Interviewer: The target is a PepSY-like domain-containing protein from Porphyromonas, possibly just one domain of it. Its sequence is: MKTLNDRYANARILDVDYDNGMVEVEIRHDKKEKEVLFTKSCEWISTSWEVAQRNVPEVVMQALRQKYPNGRIDDIDFIEMPQGSYYRFEIELSGDRDEYVYITPQGVITEVSVYHK

The starting design is a 74-residue minibinder: SEEEEKEIFAAHLKELFIFYFENGLDEEEVKAEIRRLLEKDLPDKSPEEIEELSKERMEMFKNIVKFLEKLFAQ

A model of the two together, with the target as the first chain:
Amino acid sequence: MKTLNDRYANARILDVDYDNGMVEVEIRHDKKEKEVLFTKSCEWISTSWEVAQRNVPEVVMQALRQKYPNGRIDDIDFIEMPQGSYYRFEIELSGDRDEYVYITPQGVITEVSVYHK
Amino acid sequence: SEEEEKEIFAAHLKELFIFYFENGLDEEEVKAEIRRLLEKDLPDKSPEEIEELSKERMEMFKNIVKFLEKLFAQ
């Protein structure tokens, strides 16, 4: 019997871990390294992967720069959740302050709650 | 403690995925491996507690596998 990784030519499970009360599954799928998160009761939370800044829609970058003109972008991910999809920016602000900023593909900055329990 | 049990759960889940990837999904074999891991790492649990945990862990594992198979089939 073929394993899961053998049955799906463009997919591979790379690692499984438990962190911050969530099950984290790292995969290679659709030529991307993706992180799939589940609650401790194994319900899906999100699927995300890193994106290059040049591939982020300009309306999204404009919204970010308007709100955080001096923030340094440390990381950009595309994240799919049951409630919708977002660009998630990790922004380094002055001092030791890091923030996550979620922006819809249409350029709307929004608050995203991640269930941890 | 609750935190120790969560860390043990995470370790078991990782081992179950390795086992599953090497052998494919045979439901009886996965269930046996779950029981083996629980008995090894939670020796203070009664046989009744182990059986209940085994059913729960099998359900959790199957839910994750089901989601991933759906994702990979897209």

Where does it sit?

Designer: Its first and third helices lie across the target's strands and neighbouring loops, on a largely hydrophobic surface that includes target I13, V16, Y18, V23, V36 and F38. All structures and outcomes here are computed rather than measured.

Interviewer: Each mutant is compared with the reference, the best design so far. Is the effect of the binder replacement E69M on affinity positive, negative or null?

Designer: Null, as predicted. In helix 3, methionine keeps glutamate's contact with target L4 but gives up its salt bridge to R7, so that bridge seems dispensable.

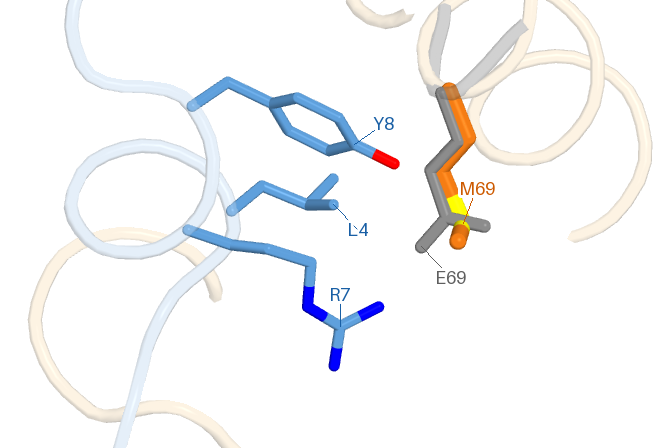
E69M, with the old side chain gray, the new one orange, and target L4, R7 and Y8 blue. These views use one predicted model apiece and draw its polar contacts as dashes; some don't hold up in repeat predictions, and the text doesn't count them.

Interviewer: What is the expected affinity change for L13K?

Designer: A large decrease. This helix 1 leucine rests against target V16 and V23, and the lysine mutant cannot be placed reliably. Those valines probably cannot accommodate a charge.

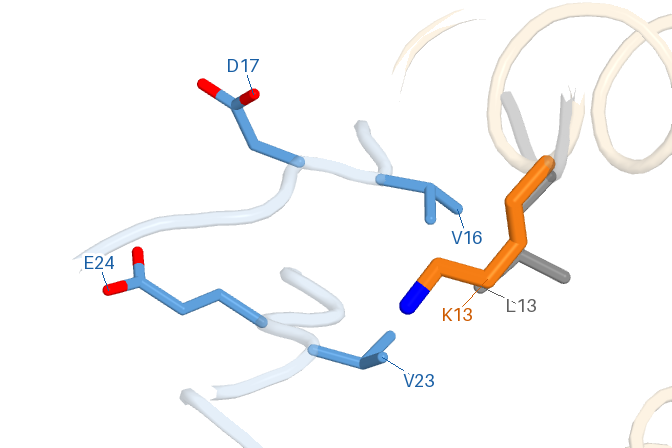
L13K laid onto the reference pose, near target V16, D17, V23 and E24.

Interviewer: Does F72L gain or lose affinity?

Designer: It loses predicted affinity. The helix 3 phenylalanine spans target L4, Y8, A11, I13, I27 and H29. Leucine reaches only Y8, A11 and H29, apparently underfilling the pocket.

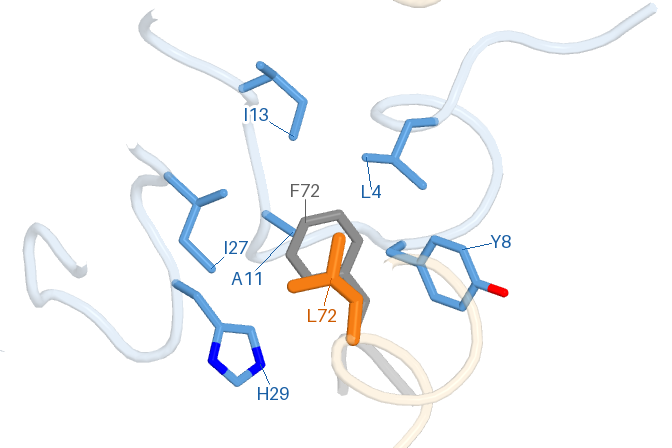
F72L among target L4, Y8, A11, I13, I27 and H29.

Interviewer: Would L71N, next door, strengthen the grip?

Designer: No, the modelled grip weakens. The leucine's backbone hydrogen-bonds to target H29, whereas asparagine makes no consistent contact. Being less suited to helices, it may unsettle that backbone.

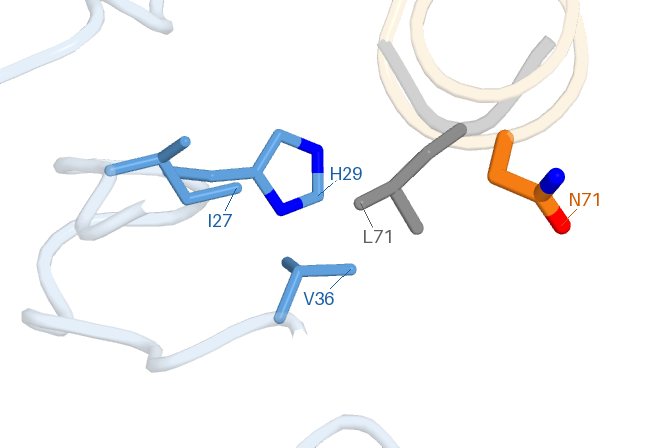
L71N beside target I27, H29 and V36.

Interviewer: What does F72D do to the interaction?

Designer: It is predicted to loosen it. Aspartate touches target Y8 and hydrogen-bonds to its backbone, but the ring's other contacts disappear and the binder shifts. Like F72L, this suggests the pocket needs hydrophobic bulk.

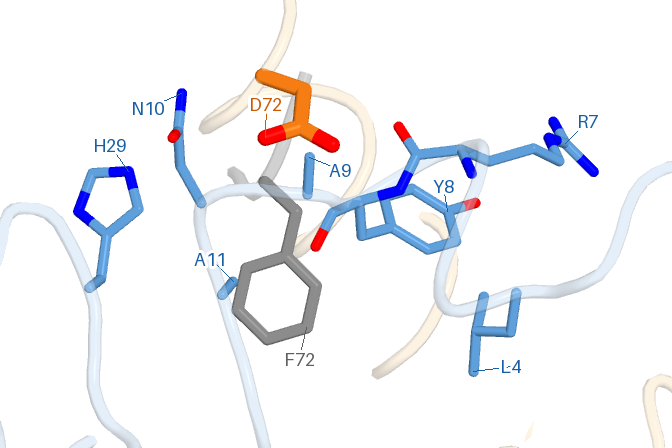
F72D with nearby target residues, including L4, Y8, A11 and H29.

Interviewer: Is the effect of Q74F positive, negative or null?

Designer: Negative, by prediction. At the binder's tail, either residue only grazes target H29, so the contacts don't explain the loss.

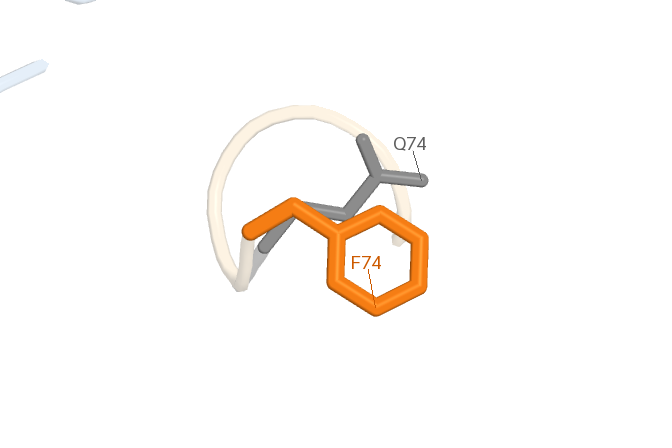
Q74F, with no target residue close enough to draw.

Interviewer: What affinity change is expected for Y20V?

Designer: None to speak of, so the starting design remains the reference. This helix 1 tyrosine brushes target T3, L4 and R7, and valine brushes only T3. There seems to be little direct contact to lose.

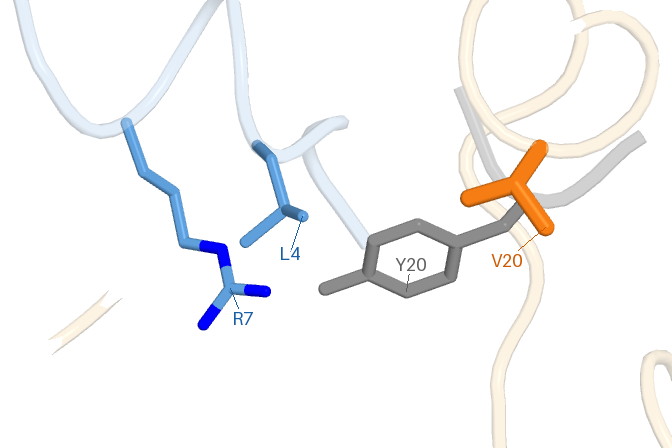
Y20V near target L4 and R7.

Interviewer: Does F67Y gain or lose affinity?

Designer: It gains predicted affinity and becomes the reference. The helix 3 ring still nestles against target V36, F38 and W44, and now hydrogen-bonds to W44 and T47. The added hydroxyl likely finds polar partners without sacrificing packing. Elsewhere, binder F9 meets target C42, and binder F21 gains a backbone hydrogen bond with target L4.

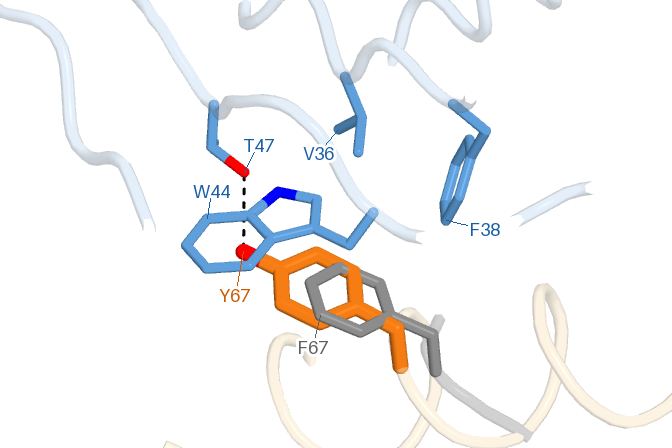
F67Y among target V36, F38, W44 and T47.

Interviewer: With Y67 in place, would Y20F strengthen the grip?

Designer: No, the computed grip is far weaker. A glancing contact with target R7 gives way to one with T3, and the new contacts of binder F9 and F21 vanish. Valine also lacks the hydroxyl and is tolerated in the starting design, so the cause is unclear.

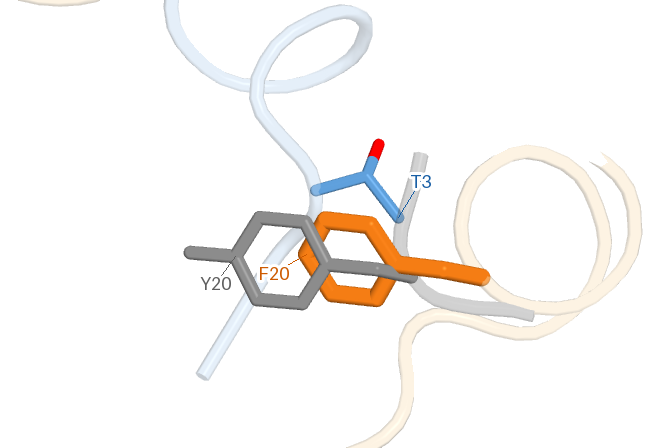
Y20F near target T3, with the old binder laid onto the new pose.

Interviewer: Say what K6R does to the interaction.

Designer: It loosens it in the prediction. Both helix 1 side chains are positive and lean on target Y18. Binder F9 loses target C42, but nothing local accounts for the result.

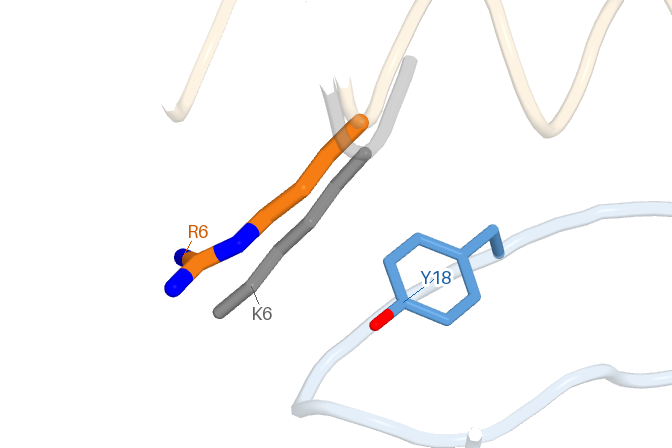
K6R beside target Y18.

Interviewer: Is L71Y positive, negative or null for affinity?

Designer: Negative, as modelled. Tyrosine keeps touching target H29, reaches I27, K34 and T47, and hydrogen-bonds to K34. However, the backbone hydrogen bond to H29 goes, as with asparagine. Leucine may seat this helix end better despite touching less.

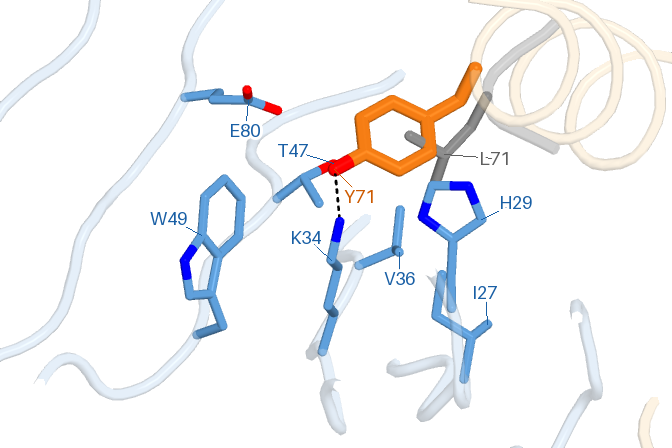
L71Y with nearby target residues, including I27, H29, K34 and T47.

Interviewer: What is the expected change for F9L?

Designer: An increase, and L9 joins Y67 in the reference. This helix 1 position trades target C42 for Y18. Binder A10 moves off Y18 and meets target V16, while binder K14 and I18 engage target D15 and I13, respectively. The smaller side chain may let the helix settle along that strand, although binder L13 loses target V16 and the F21 backbone bond goes.

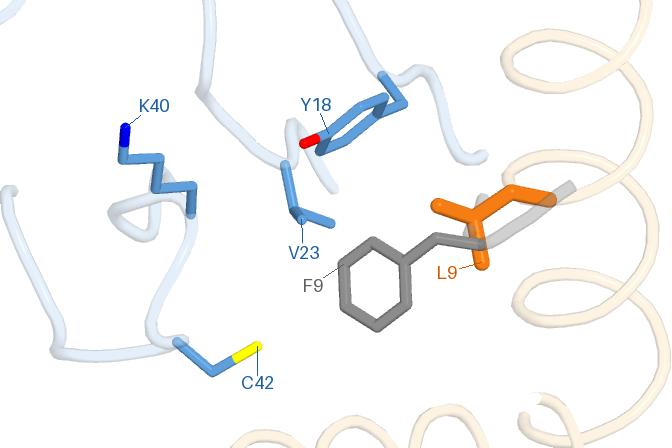
F9L among target Y18, V23, K40 and C42.

Interviewer: Does E69L gain or lose affinity?

Designer: It is predicted to lose. Leucine presses against target Y8, which glutamate only skims, but binder F21 loses Y8, and binder A10 and I18 lose their new contacts. Since methionine is tolerated in the starting design, that rearrangement is a likelier cause than the missing charge.

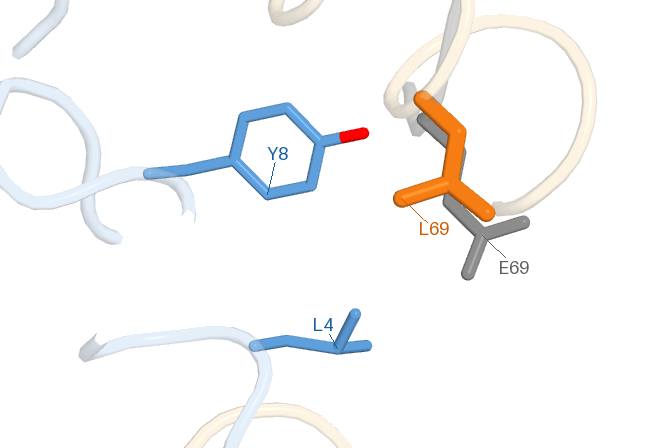
E69L beside target L4 and Y8.

Interviewer: Would A10I strengthen the grip?

Designer: No, predicted binding is much weaker. Alanine in helix 1 sits against target V16 and D17, while isoleucine meets D17 and Y18. Binder L9, K14 and I18 all lose contacts, suggesting that the bulk pries the helix from the strand.

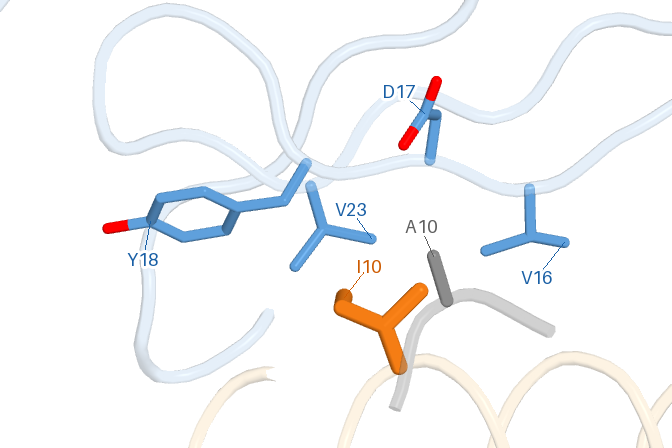
A10I near target V16, D17, Y18 and V23.

Interviewer: What does I64N do to the interaction?

Designer: It greatly loosens the modelled interaction. The helix 3 isoleucine fits against target V23, F38 and C42, and with asparagine no dependable binding arrangement emerges. Burying a polar amide there is probably costly.

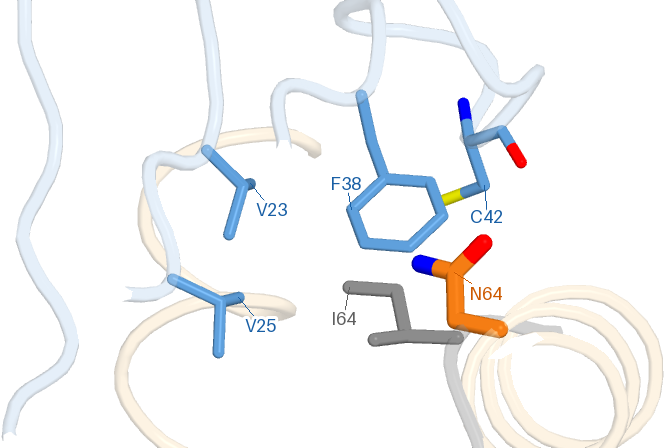
I64N near target V23, V25, F38 and C42.

Interviewer: Is the effect of M60Q positive, negative or null?

Designer: Strongly negative, by prediction. Either helix 3 residue touches target C42, but binder A10, K14 and I18 lose their respective contacts with target V16, D15 and I13. Nonpolar methionine may help position both helices.

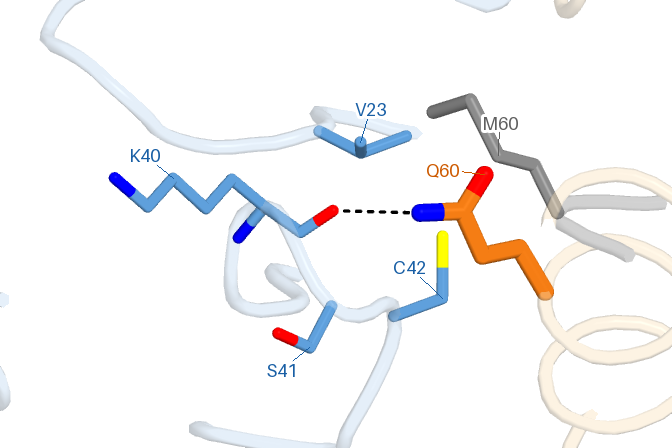
M60Q near target V23, K40, S41 and C42.

Interviewer: What affinity change is expected for F17L?

Designer: An increase, so L17 is carried forward. In helix 1, phenylalanine touches target I13 and V16, and leucine keeps only I13. Binder N63 gains a hydrogen bond to the backbone of target S41, while binder I64 loses target V23. Less bulk may allow a better overall fit.

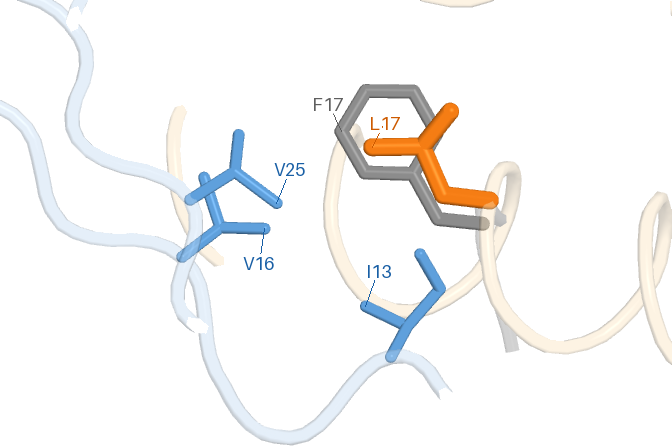
F17L beside target I13, V16 and V25.

Interviewer: Say what K6L does to the interaction.

Designer: Nothing notable; predicted binding holds, and the reference keeps lysine. Leucine also lies against target Y18, suggesting that this contact needs no charge.

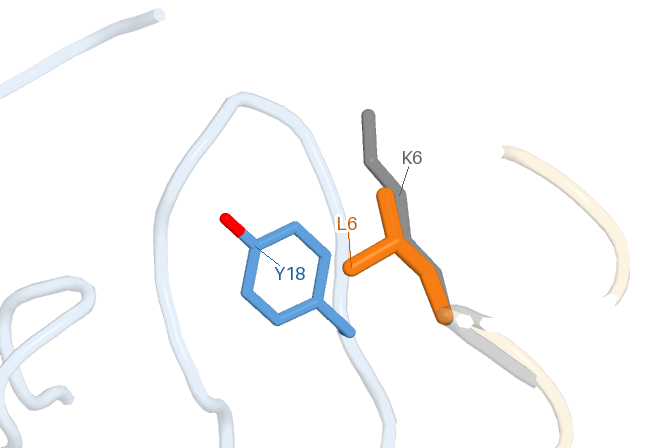
K6L beside target Y18.

Interviewer: Which design is best overall?

Designer: The one combining F67Y, F9L and F17L, which is predicted to bind far better than the start, with a confidently modelled interface: SEEEEKEILAAHLKELLIFYFENGLDEEEVKAEIRRLLEKDLPDKSPEEIEELSKERMEMFKNIVKYLEKLFAQ

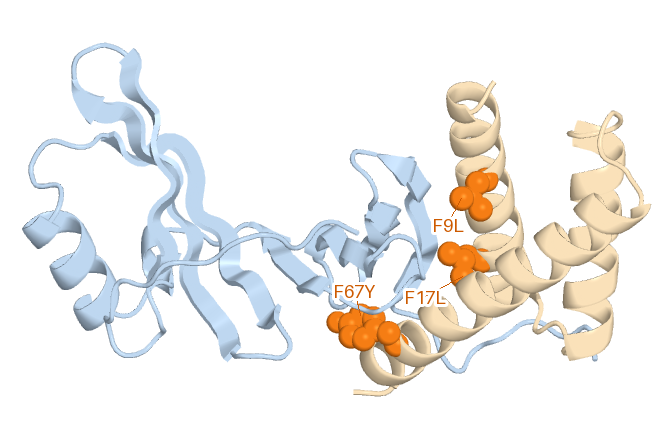
The final complex, with the target pale blue, the binder pale orange, and side chains that differ from the start as orange spheres.

Interviewer: What does this target want from a binder?

Designer: On helix 3, the predictions favor hydrophobic anchors: M60 against target C42, I64 against F38 and C42, L71 beside H29, and the large F72 ring in the pocket around Y8, I13 and I27. Binder Y67 combines aromatic packing with a hydrogen bond to target T47.

On helix 1, they favor modest bulk: leucine over phenylalanine at 9 and 17, facing target Y18 and I13, and a small alanine at 10 against V16 and D17. In that arrangement, binder K14 forms a salt bridge with target D15, and binder I18 and F21 cover target I13.

They disfavor the polar or charged replacements tried at binder positions 13, 60, 64, 71 and 72, and added bulk at 10 or 71. Positions 6, 20 and 69 each accept one replacement but reject another, and phenylalanine fares worse at both 20 and 74, so even lightly engaged positions need care.